# Substitutions in a minibinder against a bacterial cupin

The target was a bacterial cupin type-2 domain-containing protein.

Target sequence: MGNLWQLPDPLPDQEQFDLLLQNSNITLERIVSSGQITPAGEWYDQDRAEWVVLLQGKAEITYDTGELISLNQGDYLLIPARKKHRVTFTSQQPPCIWLALHFS

Starting binder: QYTEEELIRAISRARRRGYRLSRRLRERGDEEALAEFRRGYRELNRAVRRLGPDGEAEVLAALRRFEAILDNN

A model of the two together, with the target as the first chain:
């Protein structure tokens, strides 16, 4: 049993990833971010689609087209396979709690 | 060879070791080692996001490289 709302105290210096479930079809992770973003000039570009929900905090995801998606608590997003994206903002107070599902 | 459960445990163990190491490196001011740690950590995390039928080899390679960083610091 686990609790998605339980955070380490203190938070680590980098994003914390907890691998919750993994098989040949899916990868499910909880991610804790507190101000970390995708470094400038880097993009996620993945063969698998990603369904992601922001359980806590505020964040921004930016596509390579320049489109910016603002996420508030409870917002979810389907990022299609091979759609380039960056996380360009994550709140610190409160920190972001993400649940991310990569699937095919 | 890893079962799915063994792979999850190995990744999770390496990440936990990493959290402890990164804190020690930062407190020590070892910026070069911290940069190497961050590169390895990022590579592992990107590989895990790609884990699927064809992704195990990439994850294992990234995991081994990350564990070497952990073991040498």

All structures, and all judgements of whether binding rose, fell or held, were computed rather than measured.

## Candidate 1

Methionine in place of Ser12 and lysine in place of Leu51 gave a predicted loss. Met12, in the binder's first helix, reached target Leu19 more fully. Lys51, in a loop, dropped a backbone hydrogen bond to target Thr27, and binder Arg46 lost its contacts, including a salt bridge to target Glu42. These losses may have outweighed the added packing.

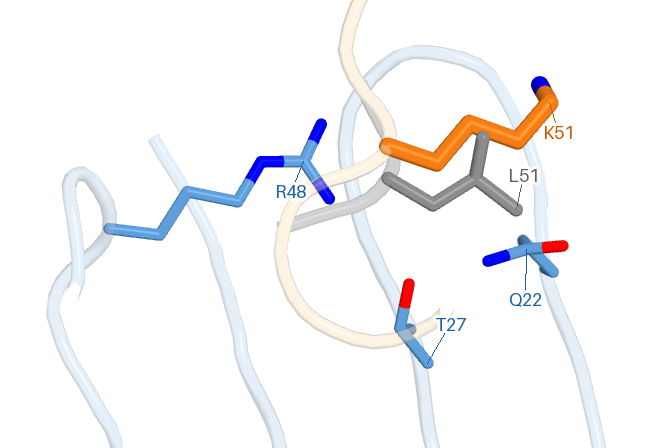
Lysine in place of Leu51 near target Gln22, Thr27 and Arg48, with the old side chain gray, the new one orange and target residues blue. These views use one predicted model apiece and draw its polar contacts as dashes; the text goes by what most predictions agree on, which may be fewer bonds.

## Candidate 2

With valine in place of Ile8 and asparagine in place of Ser12, computed binding went up, and this became the best design so far. Val8 kept target Leu19 but left Gln22. Where serine had only grazed Leu19, Asn12 lay against it and hydrogen-bonded to its backbone. An amide suits exposed strand backbone, which may have offset binder Glu4 losing its bond to target Ser24.

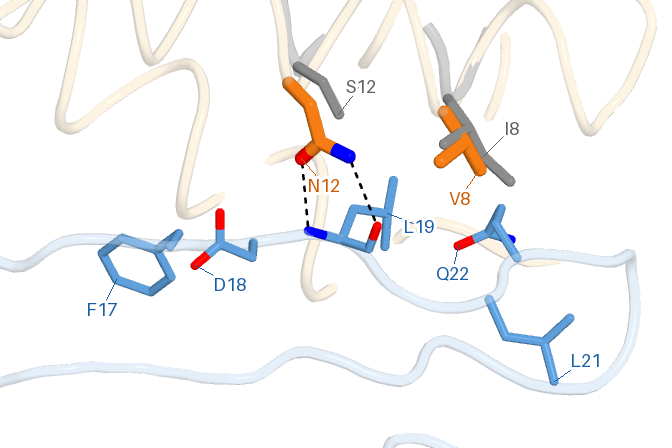
Valine in place of Ile8 and asparagine in place of Ser12, near target Leu19 and Gln22.

## Candidate 3

Isoleucine in place of Arg15 and phenylalanine in place of Arg50 produced a large predicted loss. Arg15, in the first helix, had rested against target Phe17 and formed a salt bridge with Glu29. Short, uncharged isoleucine lost the bridge and most of the packing. Phe50, in the second helix, met target Asp47, apparently without compensating.

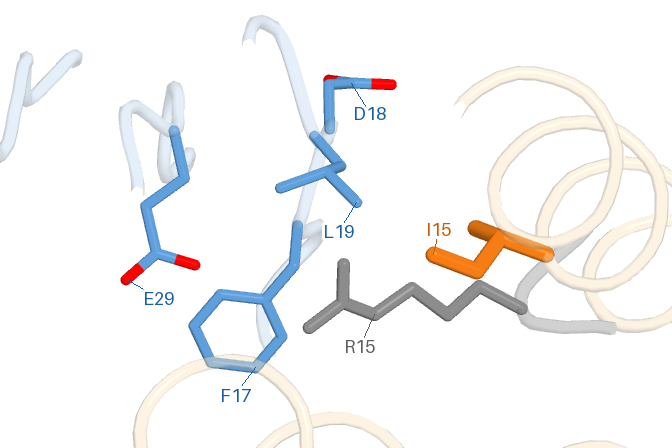
Isoleucine in place of Arg15, near target Phe17 and Glu29.

## Candidate 4

Computed binding went down sharply with valine in place of Arg15 and histidine in place of Phe37. His37, in the second helix, replaced packing against target Gln14 with a hydrogen bond. Val15 still touched target Phe17 but could not pair with Glu29, suggesting that nonpolar contact alone was insufficient here.

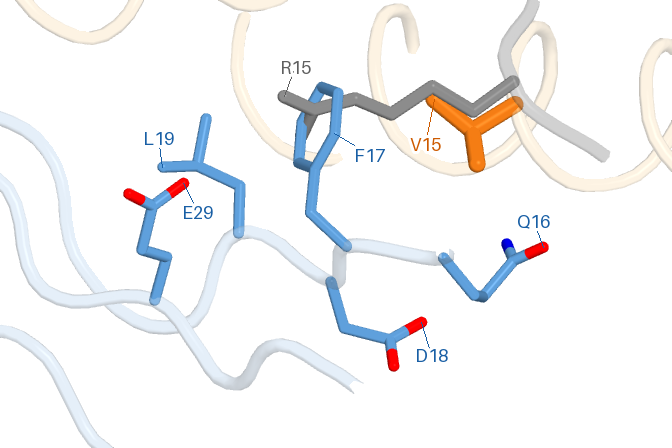
Valine in place of Arg15, near target Phe17 and Glu29.

## Candidate 5

Glycine in place of Ser22, leucine in place of Arg46 and phenylalanine in place of Leu51 brought a predicted gain, and all were carried forward. Gly22 gave up a hydrogen bond to target Gln14, while Leu46 preserved contact with target Tyr44 through a nonpolar side chain. Phe51 exchanged backbone hydrogen bonds for broader packing across target Gln22, Asn23 and Arg48. The individual contributions could not be separated.

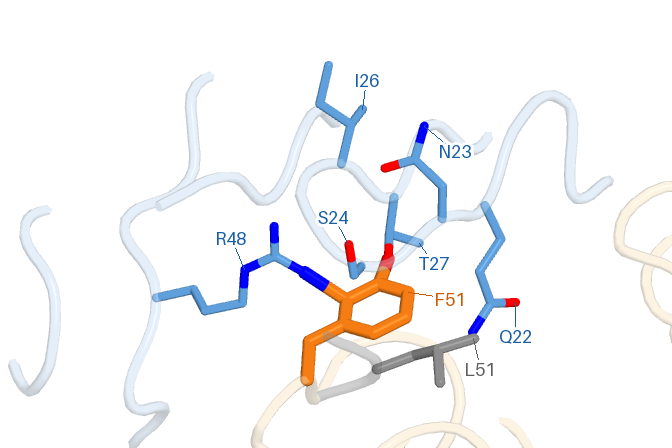
Phenylalanine in place of Leu51, near target Gln22, Asn23 and Arg48.

## Candidate 6

Threonine in place of Arg50 and valine in place of Phe51 left computed binding about level, and neither was kept. Position 50 made only marginal contact before and after. Val51 lost the ring's packing but bonded to target Arg48 through its backbone, suggesting that the ring was dispensable.

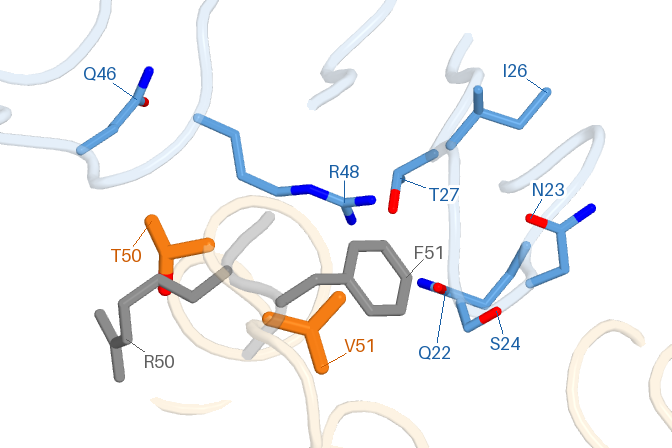
Threonine in place of Arg50 and valine in place of Phe51, near target Gln22, Gln46 and Arg48.

## Candidate 7

Tryptophan in place of both Phe37 and Phe51 gave no clear predicted change, so the best design so far stood. Trp37 lay against target Gln14 as phenylalanine had. Trp51 reached target Leu19 and made backbone hydrogen bonds to Gln22, Thr27 and Arg48, but binder Ile11 lost Leu19, possibly cancelling any benefit.

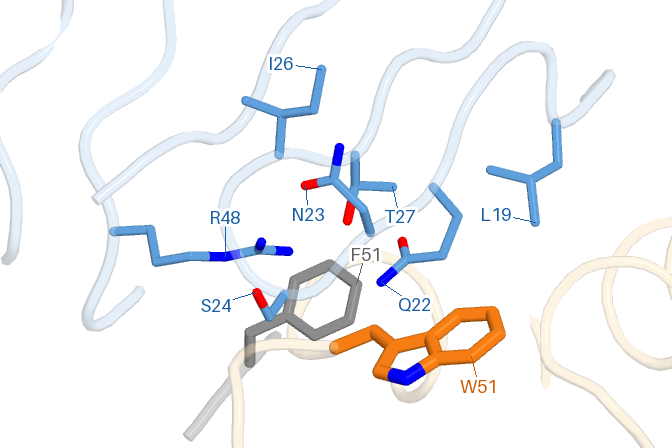
Tryptophan in place of Phe51, near target Leu19, Gln22, Thr27 and Arg48.

## Candidate 8

With arginine in place of Glu4 and methionine in place of Phe51, computed binding held steady, and the pair was set aside. Arg4, early in the first helix, left target Asn23 and hydrogen-bonded to Gln22. Met51 touched the same glutamine and made backbone bonds to target Gln22, Thr27 and Arg48. Position 51 appeared tolerant of quite different shapes.

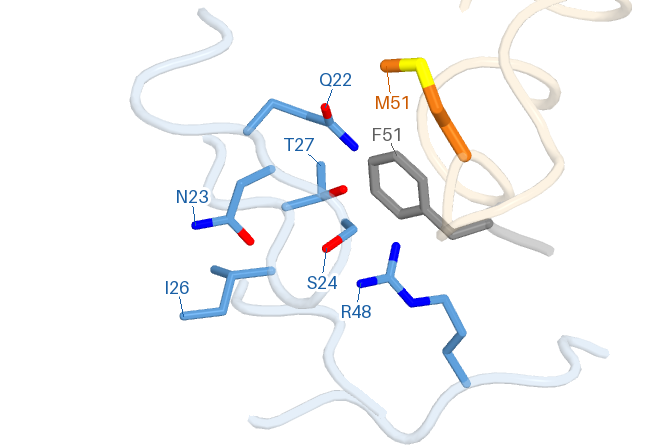
Methionine in place of Phe51, near target Gln22, Thr27 and Arg48.

## Candidate 9

Valine in place of Ile11 and glycine in place of Phe51 yielded a predicted gain and a new best design so far. Val11 retained contact with target Leu19. Gly51 made almost no contact, but the backbones of binder Arg49 and Arg50 now hydrogen-bonded to target Arg48. Glycine's flexibility may have let the end of the second helix settle there, although its effect was not isolated.

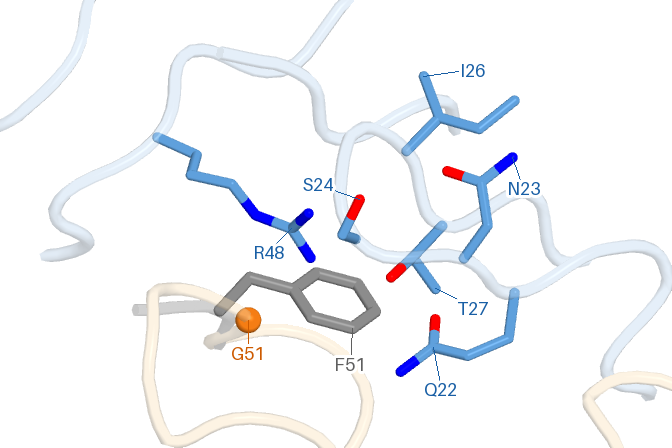
Glycine in place of Phe51, near target Gln22, Asn23 and Arg48.

## Candidate 10

Glutamate in place of Val8 and phenylalanine in place of Tyr41 caused a large predicted loss. Glu8 added contact with target Leu21 and a hydrogen bond to the Gln22 backbone, but set a charge beside nonpolar Leu19. Phe41, in the second helix, gained target Phe17 but lacked the hydroxyl for bonding to the Glu15 backbone. Either change could have been costly.

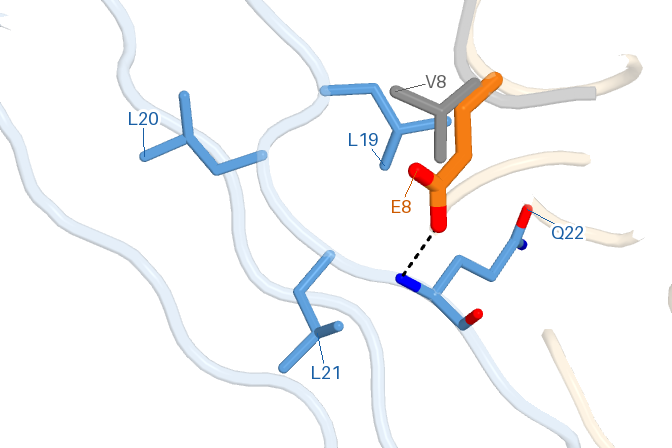
Glutamate in place of Val8, near target Leu19, Leu21 and Gln22.

## Candidate 11

Computed binding went far down with methionine in place of Arg23 and histidine in place of Arg49. Met23, in the first helix, lost arginine's hydrogen bond to the backbone of target Leu11. His49 kept target His102 and gained Phe17 and a bond to Glu29, but no longer reached Tyr44 or Gln46. Arginine's length and hydrogen-bond donors probably suited both sites better.

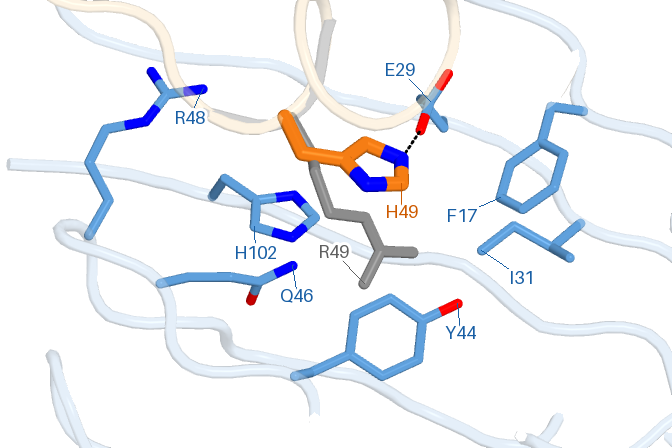
Histidine in place of Arg49, near target Phe17, Glu29, Tyr44, Gln46 and His102.

## Candidate 12

Histidine in place of Tyr19 and phenylalanine in place of Leu46 led to a predicted loss. The shorter His19 stayed against target Pro12 and Gln16 but lost the hydrogen bond to the Phe17 backbone. Phe46 touched target Tyr44 as leucine had, while binder Arg49 lost its bond to target Gln46. The missing hydrogen bonds were a plausible cause.

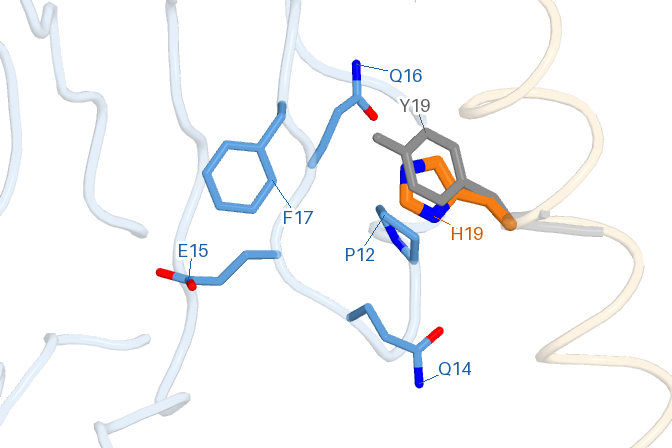
Histidine in place of Tyr19, near target Pro12, Gln16 and Phe17.

## Candidate 13

With lysine in place of Val8 and alanine in place of Arg42, computed binding went down. The binder shifted on the target: Lys8 met Gln22 instead of Leu19, and binder Val11 and Asn12 lost their packing and backbone bond with that leucine, respectively. Ala42 touched target Pro39 but forfeited the salt bridge to Glu42. Like glutamate, lysine may have been too polar for position 8.

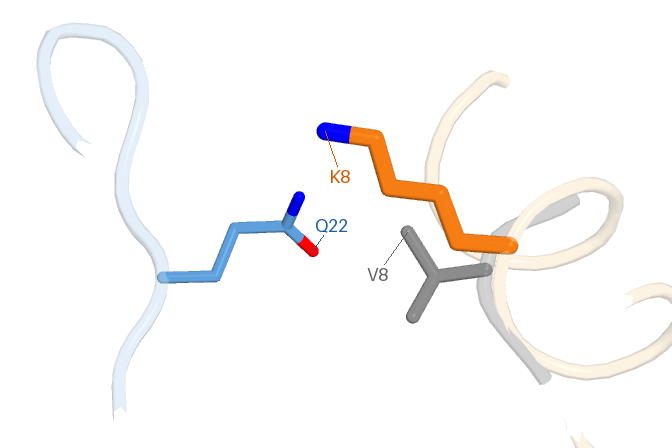
Lysine in place of Val8 near target Gln22, with the old binder laid onto the new pose.

## Candidate 14

Isoleucine in place of Glu4, methionine in place of Phe37 and isoleucine in place of Val48 gave a large predicted loss. Ile4 only brushed target Asn23, Met37 left Gln14, and Ile48 lost Leu19 despite adding a backbone bond to Arg48. Binder Arg23 also released target Leu11. Contact thinned at several sites, so no single substitution could be blamed.

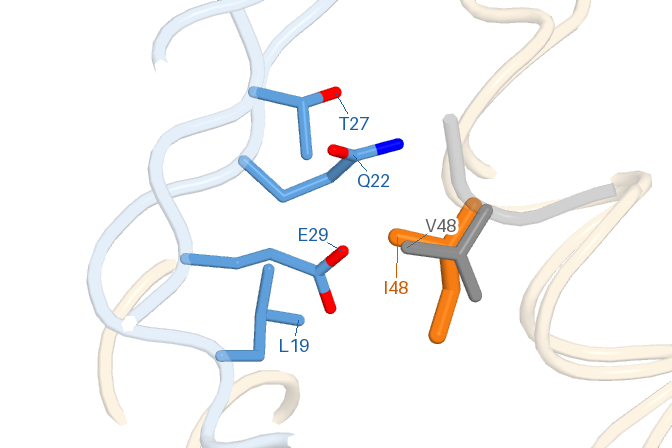
Isoleucine in place of Val48, near target Leu19 and Thr27.

## Candidate 15

Glycine in place of Val11 and histidine in place of Arg15 sent computed binding steeply down. Gly11 had no side chain to cover target Leu19. His15 touched target Phe17 and bonded to its backbone but lost the Glu29 salt bridge. Binder Arg49 took over that bridge and left target Tyr44, evidently a poor exchange.

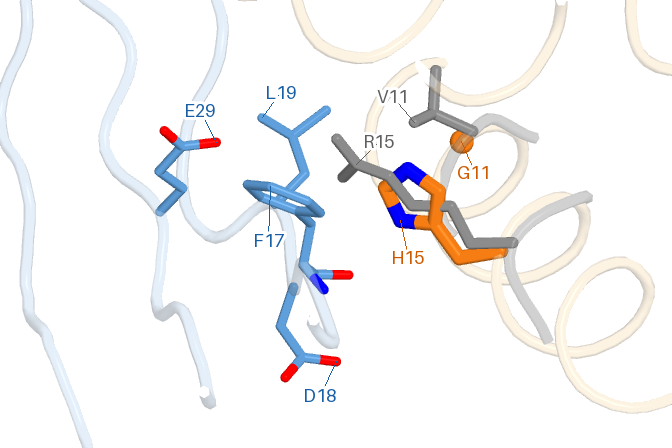
Glycine in place of Val11 and histidine in place of Arg15, near target Phe17, Leu19 and Glu29.

## Candidate 16

A predicted loss followed alanine in place of Arg23 and leucine in place of Val48. Leu48 kept target Leu19 and Thr27 and added Gln22 and Arg48, so its contacts did not explain the decline. Ala23 could not hydrogen-bond to the backbone of target Leu11, making it the likelier cause.

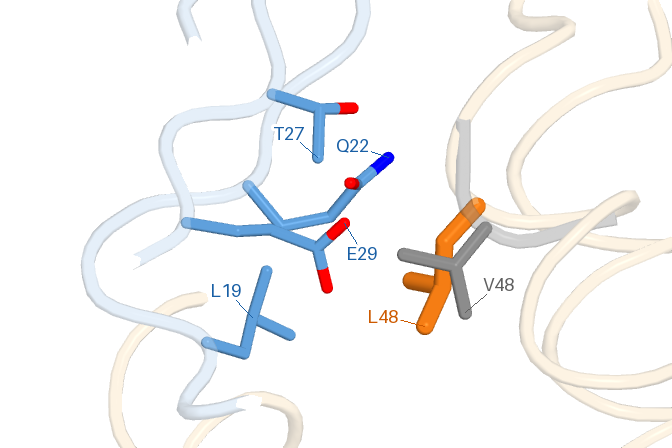
Leucine in place of Val48, near target Leu19, Gln22 and Thr27.

## Candidate 17

Computed binding went down with lysine in place of Glu4, alanine in place of Leu7 and lysine in place of Arg49. Lys4 still met target Asn23, and Ala7 lost only a faint contact with Gln22. Lys49, like histidine, gained target Phe17 but abandoned Tyr44 and Gln46, suggesting that charge alone could not replace arginine. Binder Arg23 again lost target Leu11.

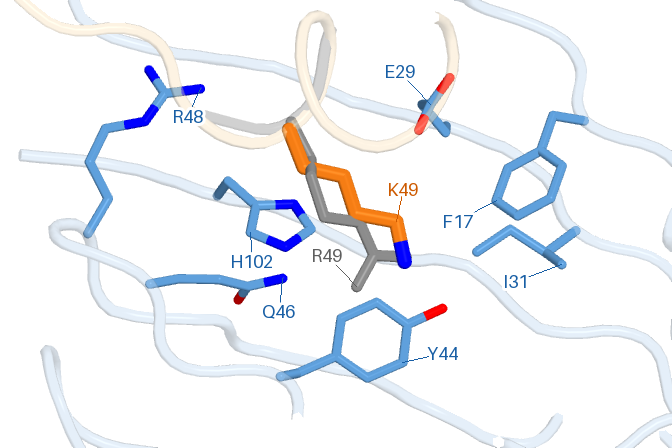
Lysine in place of Arg49, near target Phe17, Tyr44, Gln46 and His102.

## Final design and the target's preferences

Candidate 9 was best overall, with a confidently modelled interface and a large predicted gain over the start. It carried the substitutions Val8, Val11, Asn12, Gly22, Leu46 and Gly51.

Final binder: QYTEEELVRAVNRARRRGYRLGRRLRERGDEEALAEFRRGYRELNLAVRRGGPDGEAEVLAALRRFEAILDNN

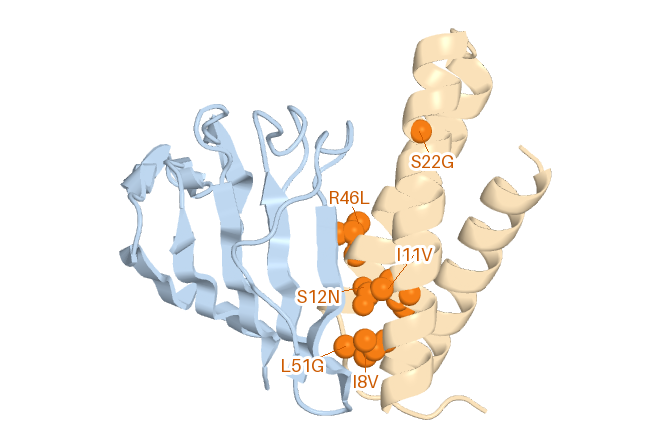
The final complex, with the target pale blue, the binder pale orange and side chains differing from the start shown as orange spheres.

Because substitutions were made in groups, the preferences at single positions remained inferences. The predictions favored compact nonpolar side chains around target Leu19, with valine at binder positions 8, 11 and 48. They favored arginine at 15, to span target Phe17 and Glu29, and at 49, to reach target Tyr44, Gln46 and His102. Binder Asn12, Tyr19, Arg23 and Tyr41 supplied the preferred hydrogen bonds to the target's backbone, and Arg42 paired with target Glu42. Position 37 accepted phenylalanine or tryptophan against target Gln14. Position 51 needed no large side chain, and the best design used glycine.

The predictions disfavored charge at position 8, removal of the side chain at 11, and loss of those backbone hydrogen bonds. Replacing Arg49 fared poorly, and every candidate lacking Arg15 showed a large predicted loss.